Substitutions in a minibinder against a fungal SCF E3 ubiquitin ligase subunit

Target sequence: MSSVHLLSSDNETFTVEKDVAERSVLIKNMLEDVGESDAPIPLPNVTAKILRKVIEWCEQHKNDPVVQDEQERRNTDIDEWDQKYMEVDQETLFDIILAANYLDIKPLLDVGCKTVANMIKGKSAEEIRRTFNITNDFTPEEEAQIKKENEWAEDR

Starting binder: RRRRRRDDDDDDDDDRFFAVLKVFVSAAAEELRAMKRRRAAGGGEEDDEEDRRIAREELLIARIARRYVSDEDRDAFDELIAELREYLR

Computed backbone of the complex, before any changes:
Amino acid sequence: MSSVHLLSSDNETFTVEKDVAERSVLIKNMLEDVGESDAPIPLPNVTAKILRKVIEWCEQHKNDPVVQDEQERRNTDIDEWDQKYMEVDQETLFDIILAANYLDIKPLLDVGCKTVANMIKGKSAEEIRRTFNITNDFTPEEEAQIKKENEWAEDR
Amino acid sequence: RRRRRRDDDDDDDDDRFFAVLKVFVSAAAEELRAMKRRRAAGGGEEDDEEDRRIAREELLIARIARRYVSDEDRDAFDELIAELREYLR
Repeated sequence: MSSVHLLSSDNETFTVEKDVAERSVLIKNMLEDVGESDAPIPLPNVTAKILRKVIEWCEQHKNDPVVQDEQERRNTDIDEWDQKYMEVDQETLFDIILAANYLDIKPLLDVGCKTVANMIKGKSAEEIRRTFNITNDFTPEEEAQIKKENEWAEDR
Repeated sequence: RRRRRRDDDDDDDDDRFFAVLKVFVSAAAEELRAMKRRRAAGGGEEDDEEDRRIAREELLIARIARRYVSDEDRDAFDELIAELREYLR
């Protein structure tokens, strides 16, 4: 059993099992290029806080069946463990999504994007602004259009 | 020309939100390609109905998100929106 050392953007080192680390396609490709080395793999776009969350997800899901193709993927169904995992503050949620994209961990990225989609679905422009703490730049016409589009989606 | 004005509070949160929306567009485009392949392969009616439901949700989110992104990123959202509408036709 081999281990991989990962170095966060804020200089914290993590030691993980190789099969856990290689759930990241980025890390897998780097390991194939470099060969076996004790030197940590630098991850300049991922802080230690977020890397800890990503590793937690990868360890929990290391024995899951591999999502093989698009026919088995379910974009709106998040299992109970993943729902609890995503019960984090918004900043952490977004950073997990960005880290999953950077590390190329497709199943984690899917869960994160589904979480954001569920937070948007069925909400008014005011509720979306409040949920994501963003500045409201919508004109009255744009707000009406968003409301109409939300009602259209809810009709399913 | 559109003038850009810098907000004094929360700019980092807006940038992070916009980055997540761009990731969403890329993921949705990939999912749409998969939906098209499933349809072309003669998938069952239940799979097609689920894919249509997902595509409708992605279309809604893409239309909303389009308003938050910069002019430079808007083309990707417009392309996705057009393709989702065609798929749902």

All structures and effects on binding described here were computed by structure prediction, and none was measured.

1. S26R improved predicted binding over the starting binder. The start had no reliable placement on the target, whereas the new design was placed with R26, in binder helix 1, just reaching target N101. Arginine's long polar side chain may have bridged a gap that serine could not. This design became the incumbent.

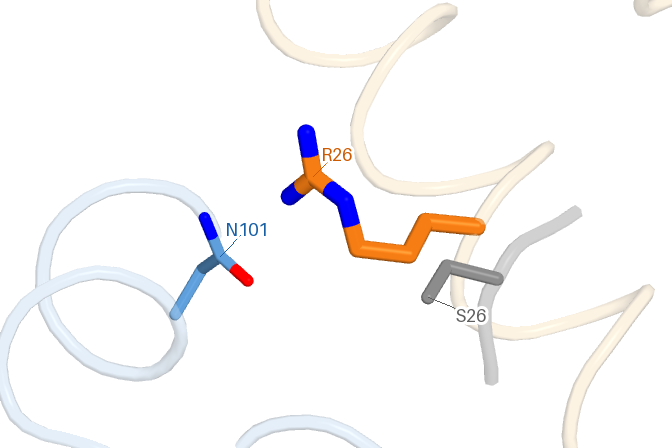
S26R near target N101, with the old side chain gray, the new one orange and target residues blue. These views use one predicted model apiece and draw its polar contacts as dashes; the discussion ignores those that don't recur across predictions.

2. I61Y caused a large predicted loss and was discarded. In binder helix 2, I61 had rested against target A117 and I120; with tyrosine, the complex could not be modelled confidently. The bulky, hydroxyl-bearing ring probably fitted this nonpolar patch poorly.

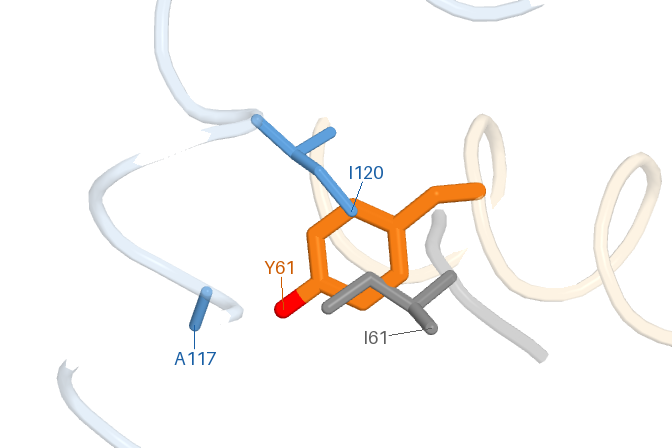
I61Y with target A117 and I120.

3. With A27G, predicted affinity fell sharply, and the incumbent stood. A27 had only grazed target L109, yet the glycine design had no dependable binding position. Besides removing that contact, glycine may have destabilized helix 1 through its flexible backbone.

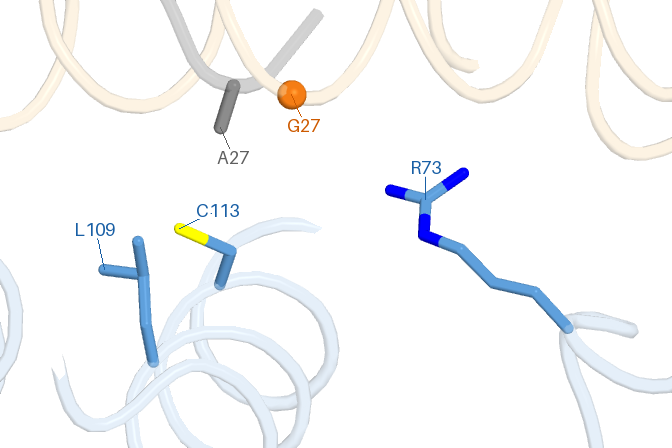
A27G with target R73, L109 and C113.

4. R56L and I64F, both in helix 2, together gave a poorer predicted binder, which was dropped. R56 had lain against target W152 and R156, while leucine met A153 instead. F64 contacted target I128, as isoleucine had, and binder R26 gained a hydrogen bond to target N101. Losing the R56 contacts may have mattered, but the substitutions were not tested separately.

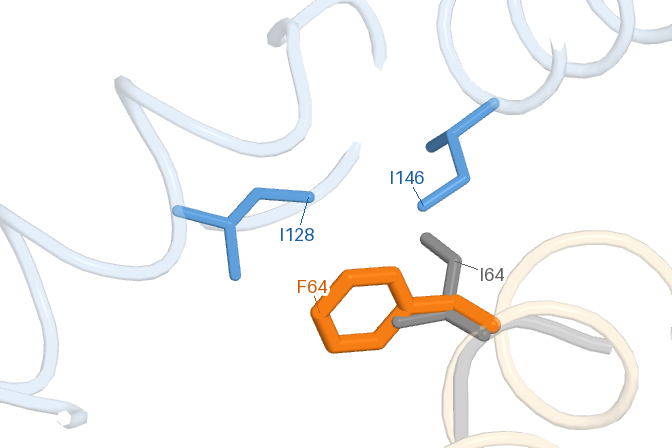
I64F with target I128 and I146, the old binder overlaid on the new pose.

5. R63M reduced predicted binding and was not kept. R63, in helix 2, had formed a salt bridge with target E149, and the methionine design could not be placed reliably. Methionine is long but uncharged, suggesting that the positive charge mattered beside this acidic part of the target.

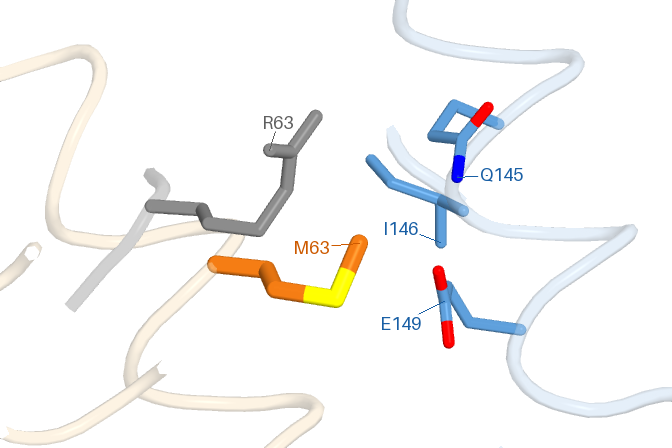
R63M with target Q145, I146 and E149.

6. E31R was predicted to be advantageous and became the new incumbent. E31, in helix 1, had paired with target R74; arginine instead lay against target N75 and formed a salt bridge with D110. Binder R26 also gained a hydrogen bond to target N101. This region offers both charges, and the pairing with D110 apparently suited the helix better.

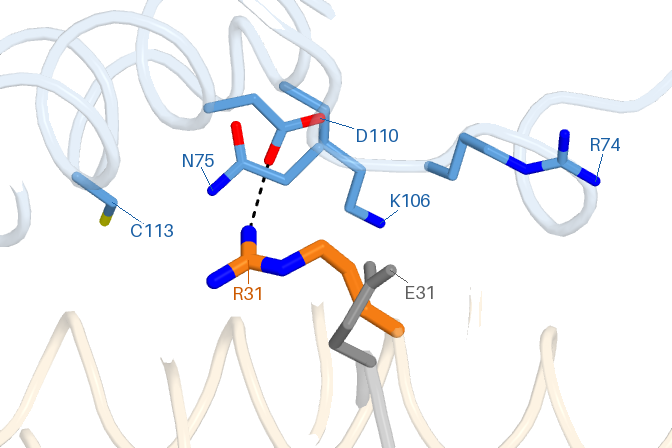
E31R with target R74, N75, K106, D110 and C113.

7. I64R left predicted binding essentially unchanged and was not adopted. Isoleucine had made marginal contact with target I120 and I128, while arginine brushed K123, S124, I128, I146 and N150. One loose set of contacts seemed simply to have replaced another.

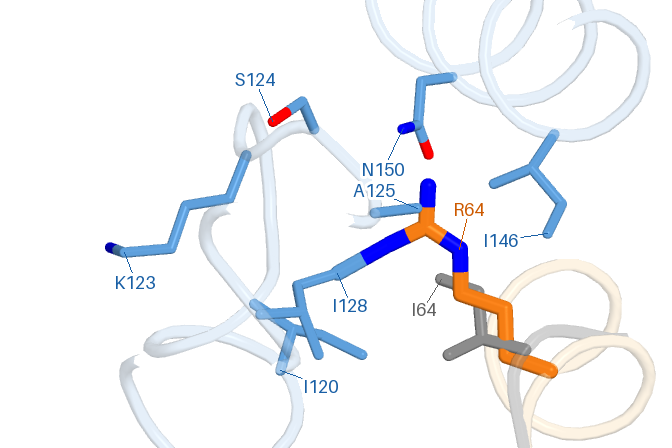
I64R with target I120, K123, S124, A125, I128, I146 and N150.

8. L60M with R85P was predicted to be severely damaging, and both were discarded. L60, in helix 2, had sat against target E149 and N150, whereas R85, in helix 3, had no persistent target contact. No credible complex emerged. Proline may have disrupted its helix, or methionine may have fitted poorly; the pair left this unresolved.

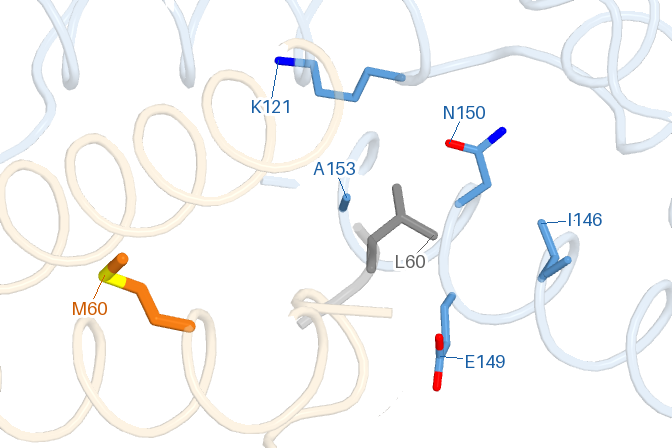
L60M with target K121, I146, E149, N150 and A153, the variant overlaid on the earlier pose.

9. Combining I64R with R67L brought a predicted gain, and both were carried forward. R64 now hydrogen-bonded to the backbone of target K123 and formed a salt bridge with E154. Position 67, also in helix 2, exchanged contact with target F138 and a salt bridge with E142 for packing against I146 and N150. Binder E57 lost its packing against target K121. Because I64R alone had been neutral, R67L appeared necessary, perhaps letting the helix settle where R64 could find polar partners.

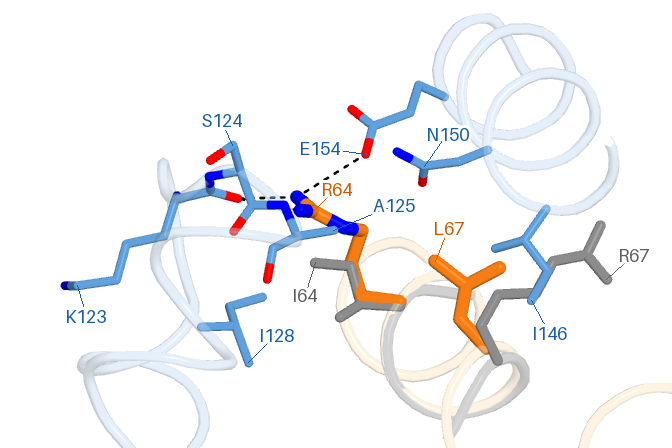
I64R and R67L with target K123, S124, A125, I128, I146, N150 and E154, the old binder overlaid on the new pose.

10. E30D was predicted to be tolerated, without displacing the incumbent. E30, in helix 1, had formed a salt bridge with target R73, while the shorter aspartate kept no consistent contact. That bridge apparently contributed little.

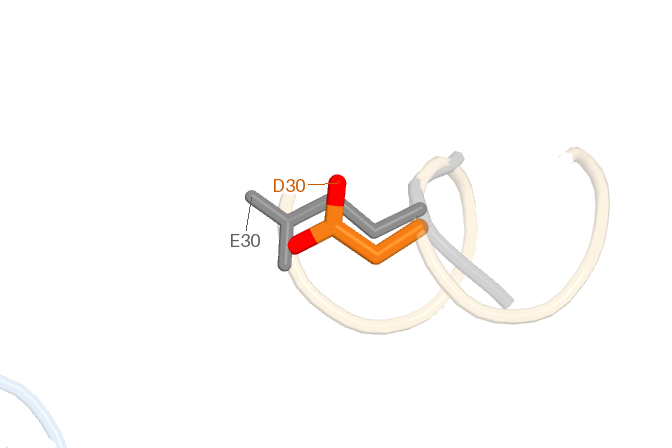
E30D, with the old binder overlaid on the new pose and no target residue near enough to draw.

11. R31K produced a far poorer predicted binder and was rejected. R31 had lain against target R73 and N75 and paired with D110, despite the like charge of R73. The lysine design lacked a reliable placement, so positive charge alone was insufficient. Arginine's broader guanidinium group may have been needed to span these neighbours.

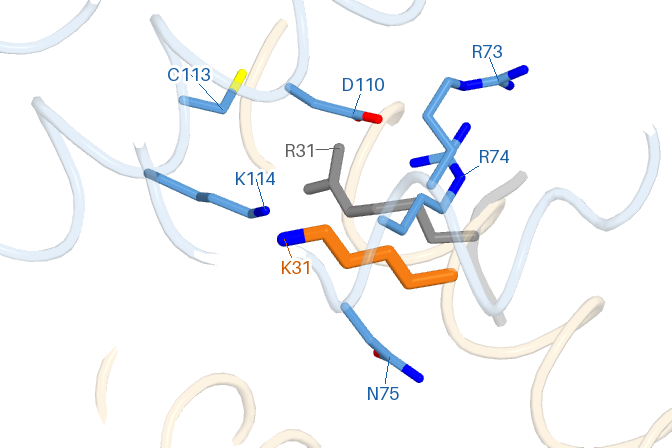
R31K with target R73, R74, N75, D110, C113 and K114.

12. Predicted affinity dropped steeply with E57R and L59Y, and neither was kept. In helix 2, E57 had formed a salt bridge with target K121, while L59 had no regular partner on the target. The resulting complex was uncertain. Repulsion between R57 and the target lysine was a plausible cause, although a contribution from Y59 could not be excluded.

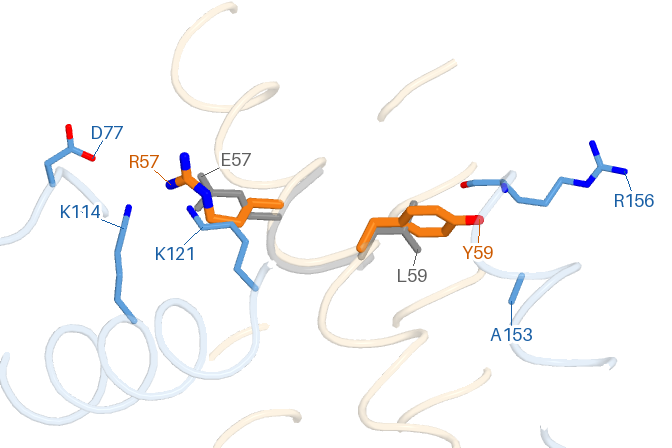
E57R and L59Y with target D77, K114, K121, A153 and R156, the variant overlaid on the earlier pose.

13. F18Y with F24H, both in helix 1, made no appreciable difference to predicted binding, and the incumbent remained. Y18 lightly touched target I134, where phenylalanine had made no lasting contact. H24 lay against target C113 just as F24 had, suggesting that a smaller, more polar ring could serve there.

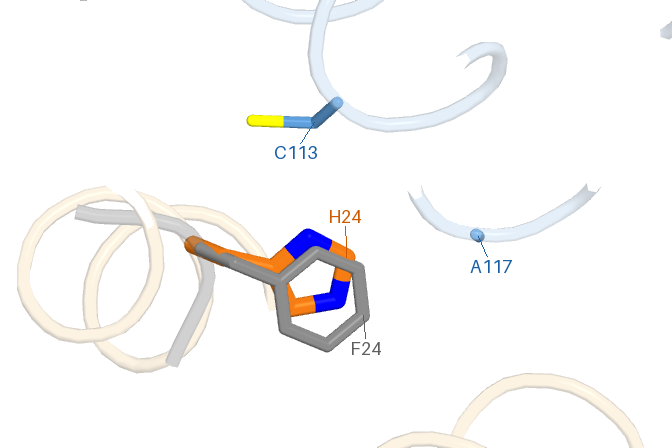
F24H with target C113 and A117.

14. V20R greatly reduced predicted binding and was discarded. V20, in helix 1, had nestled against target F94, I97 and L98, and the arginine design found no convincing position. A long, charged side chain was probably incompatible with this hydrophobic cluster.

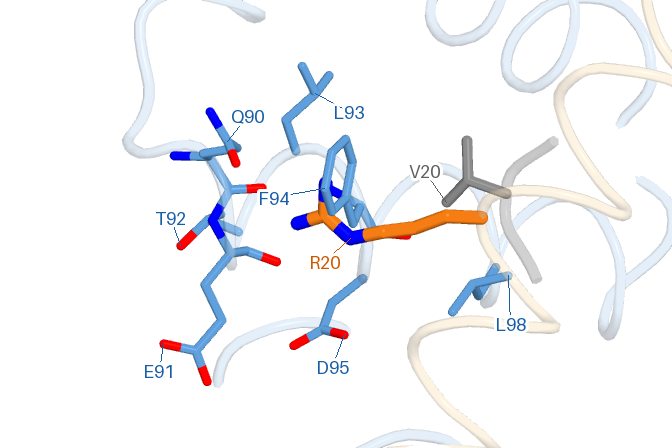
V20R with target Q90, E91, T92, L93, F94, D95 and L98, the variant overlaid on the earlier pose.

15. R16K with Y68V yielded a large predicted gain and became the incumbent. K16, in helix 1, preserved arginine's salt bridges with target E91 and D95 and its contact with F94. Y68, in helix 2, had touched target I128 and hydrogen-bonded to the A125 backbone; valine instead fitted against A125, I128 and R129. Binder L67 gained contact with target A125 and a backbone hydrogen bond to R129, and binder R74 reached target I146. Binder A19 left target L98, and binder R53 was no longer near the like-charged target K114. The smaller valine may have let helix 2 seat more closely, but neither substitution was isolated.

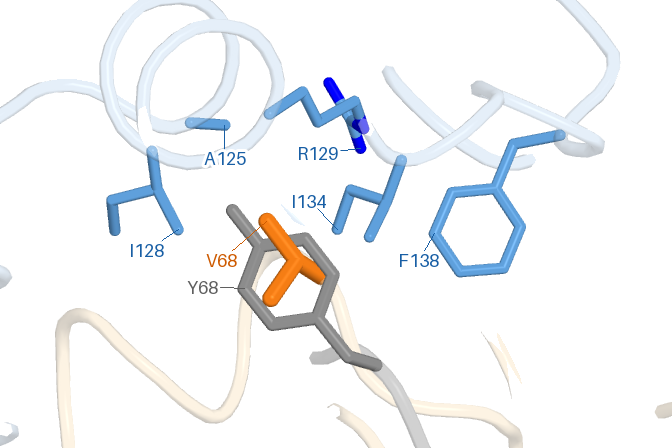
Y68V with target A125, I128, R129, I134 and F138.

16. Predicted affinity held about level with F24M and A27L, which were not adopted. M24 kept phenylalanine's contacts with target C113 and A117 and added V116, while L27 pressed on target L109 and C113, which alanine had only skimmed. Binder V20 also reached target V116, but binder R26 came near the positive target K106. That repulsion may have offset the fuller packing.

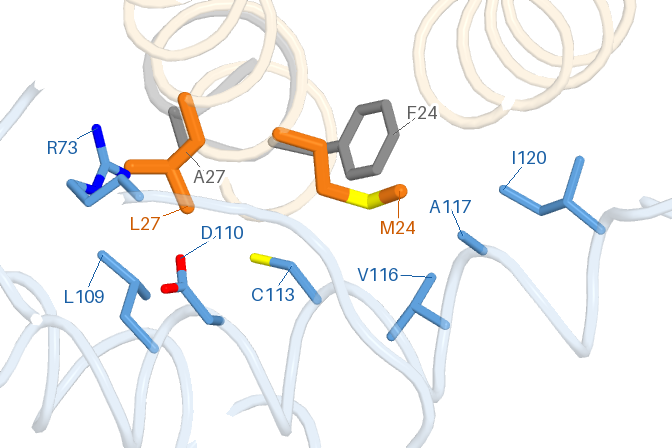
F24M and A27L with target R73, L109, D110, C113, V116, A117 and I120.

17. R6G was neutral for predicted binding, so the incumbent was retained. Neither residue at this binder loop position engaged the target consistently. The backbone hydrogen bond from binder L67 to target R129 disappeared, a distant change that the local contacts did not explain.

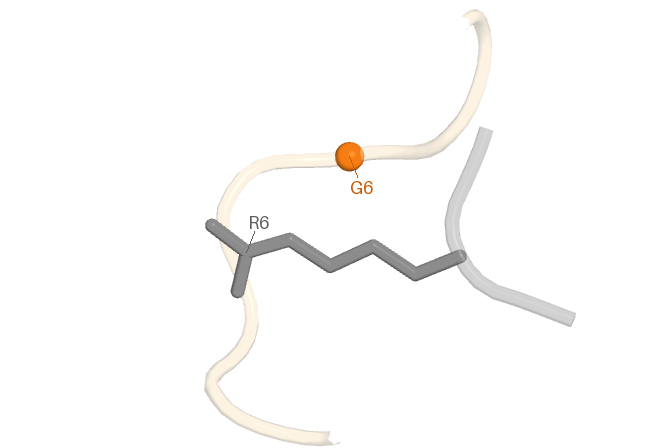
R6G, with the old binder overlaid on the new pose and no target residue near enough to draw.

The best overall was design 15, carrying R16K, S26R, E31R, I64R, R67L and Y68V. It was a far better predicted binder than the start, with a confidently modelled interface.

Final binder: RRRRRRDDDDDDDDDKFFAVLKVFVRAAAERLRAMKRRRAAGGGEEDDEEDRRIAREELLIARRARLVVSDEDRDAFDELIAELREYLR

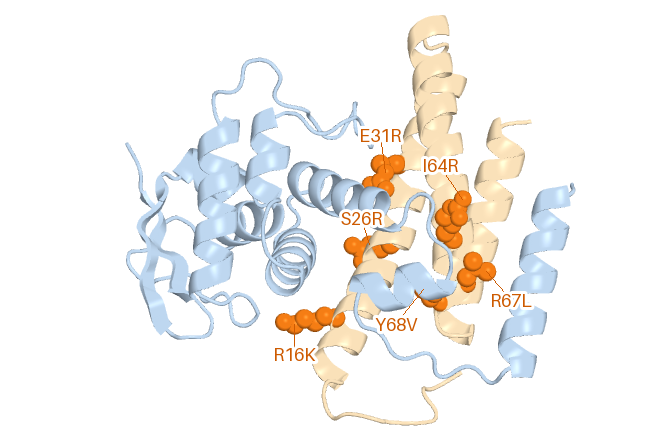
The final complex, with the target pale blue, the binder pale orange and side chains that differ from the start as orange spheres.

For this target, the predictions favored compact hydrophobic side chains on binder helices 1 and 2: V20 against target F94, I97 and L98, I61 against A117, and L67 and V68 around A125. Binder F17 and F24 added aromatic packing against target F94 and C113, respectively, although position 24 also accepted histidine or methionine in paired substitutions.

Around these patches, the predictions favored matched polar partners: binder K16 with target E91 and D95, R26 with N101, arginine rather than lysine at 31 with D110, E57 with K114 and K121, R63 with the acidic E149–E154 stretch, and R64 with the K123 backbone. They disfavored arginine at binder position 20, glycine at 27, tyrosine at 61 and an uncharged methionine at 63. Charge reversal at 57 and proline at 85 were also suspect, though each was tested only alongside another substitution.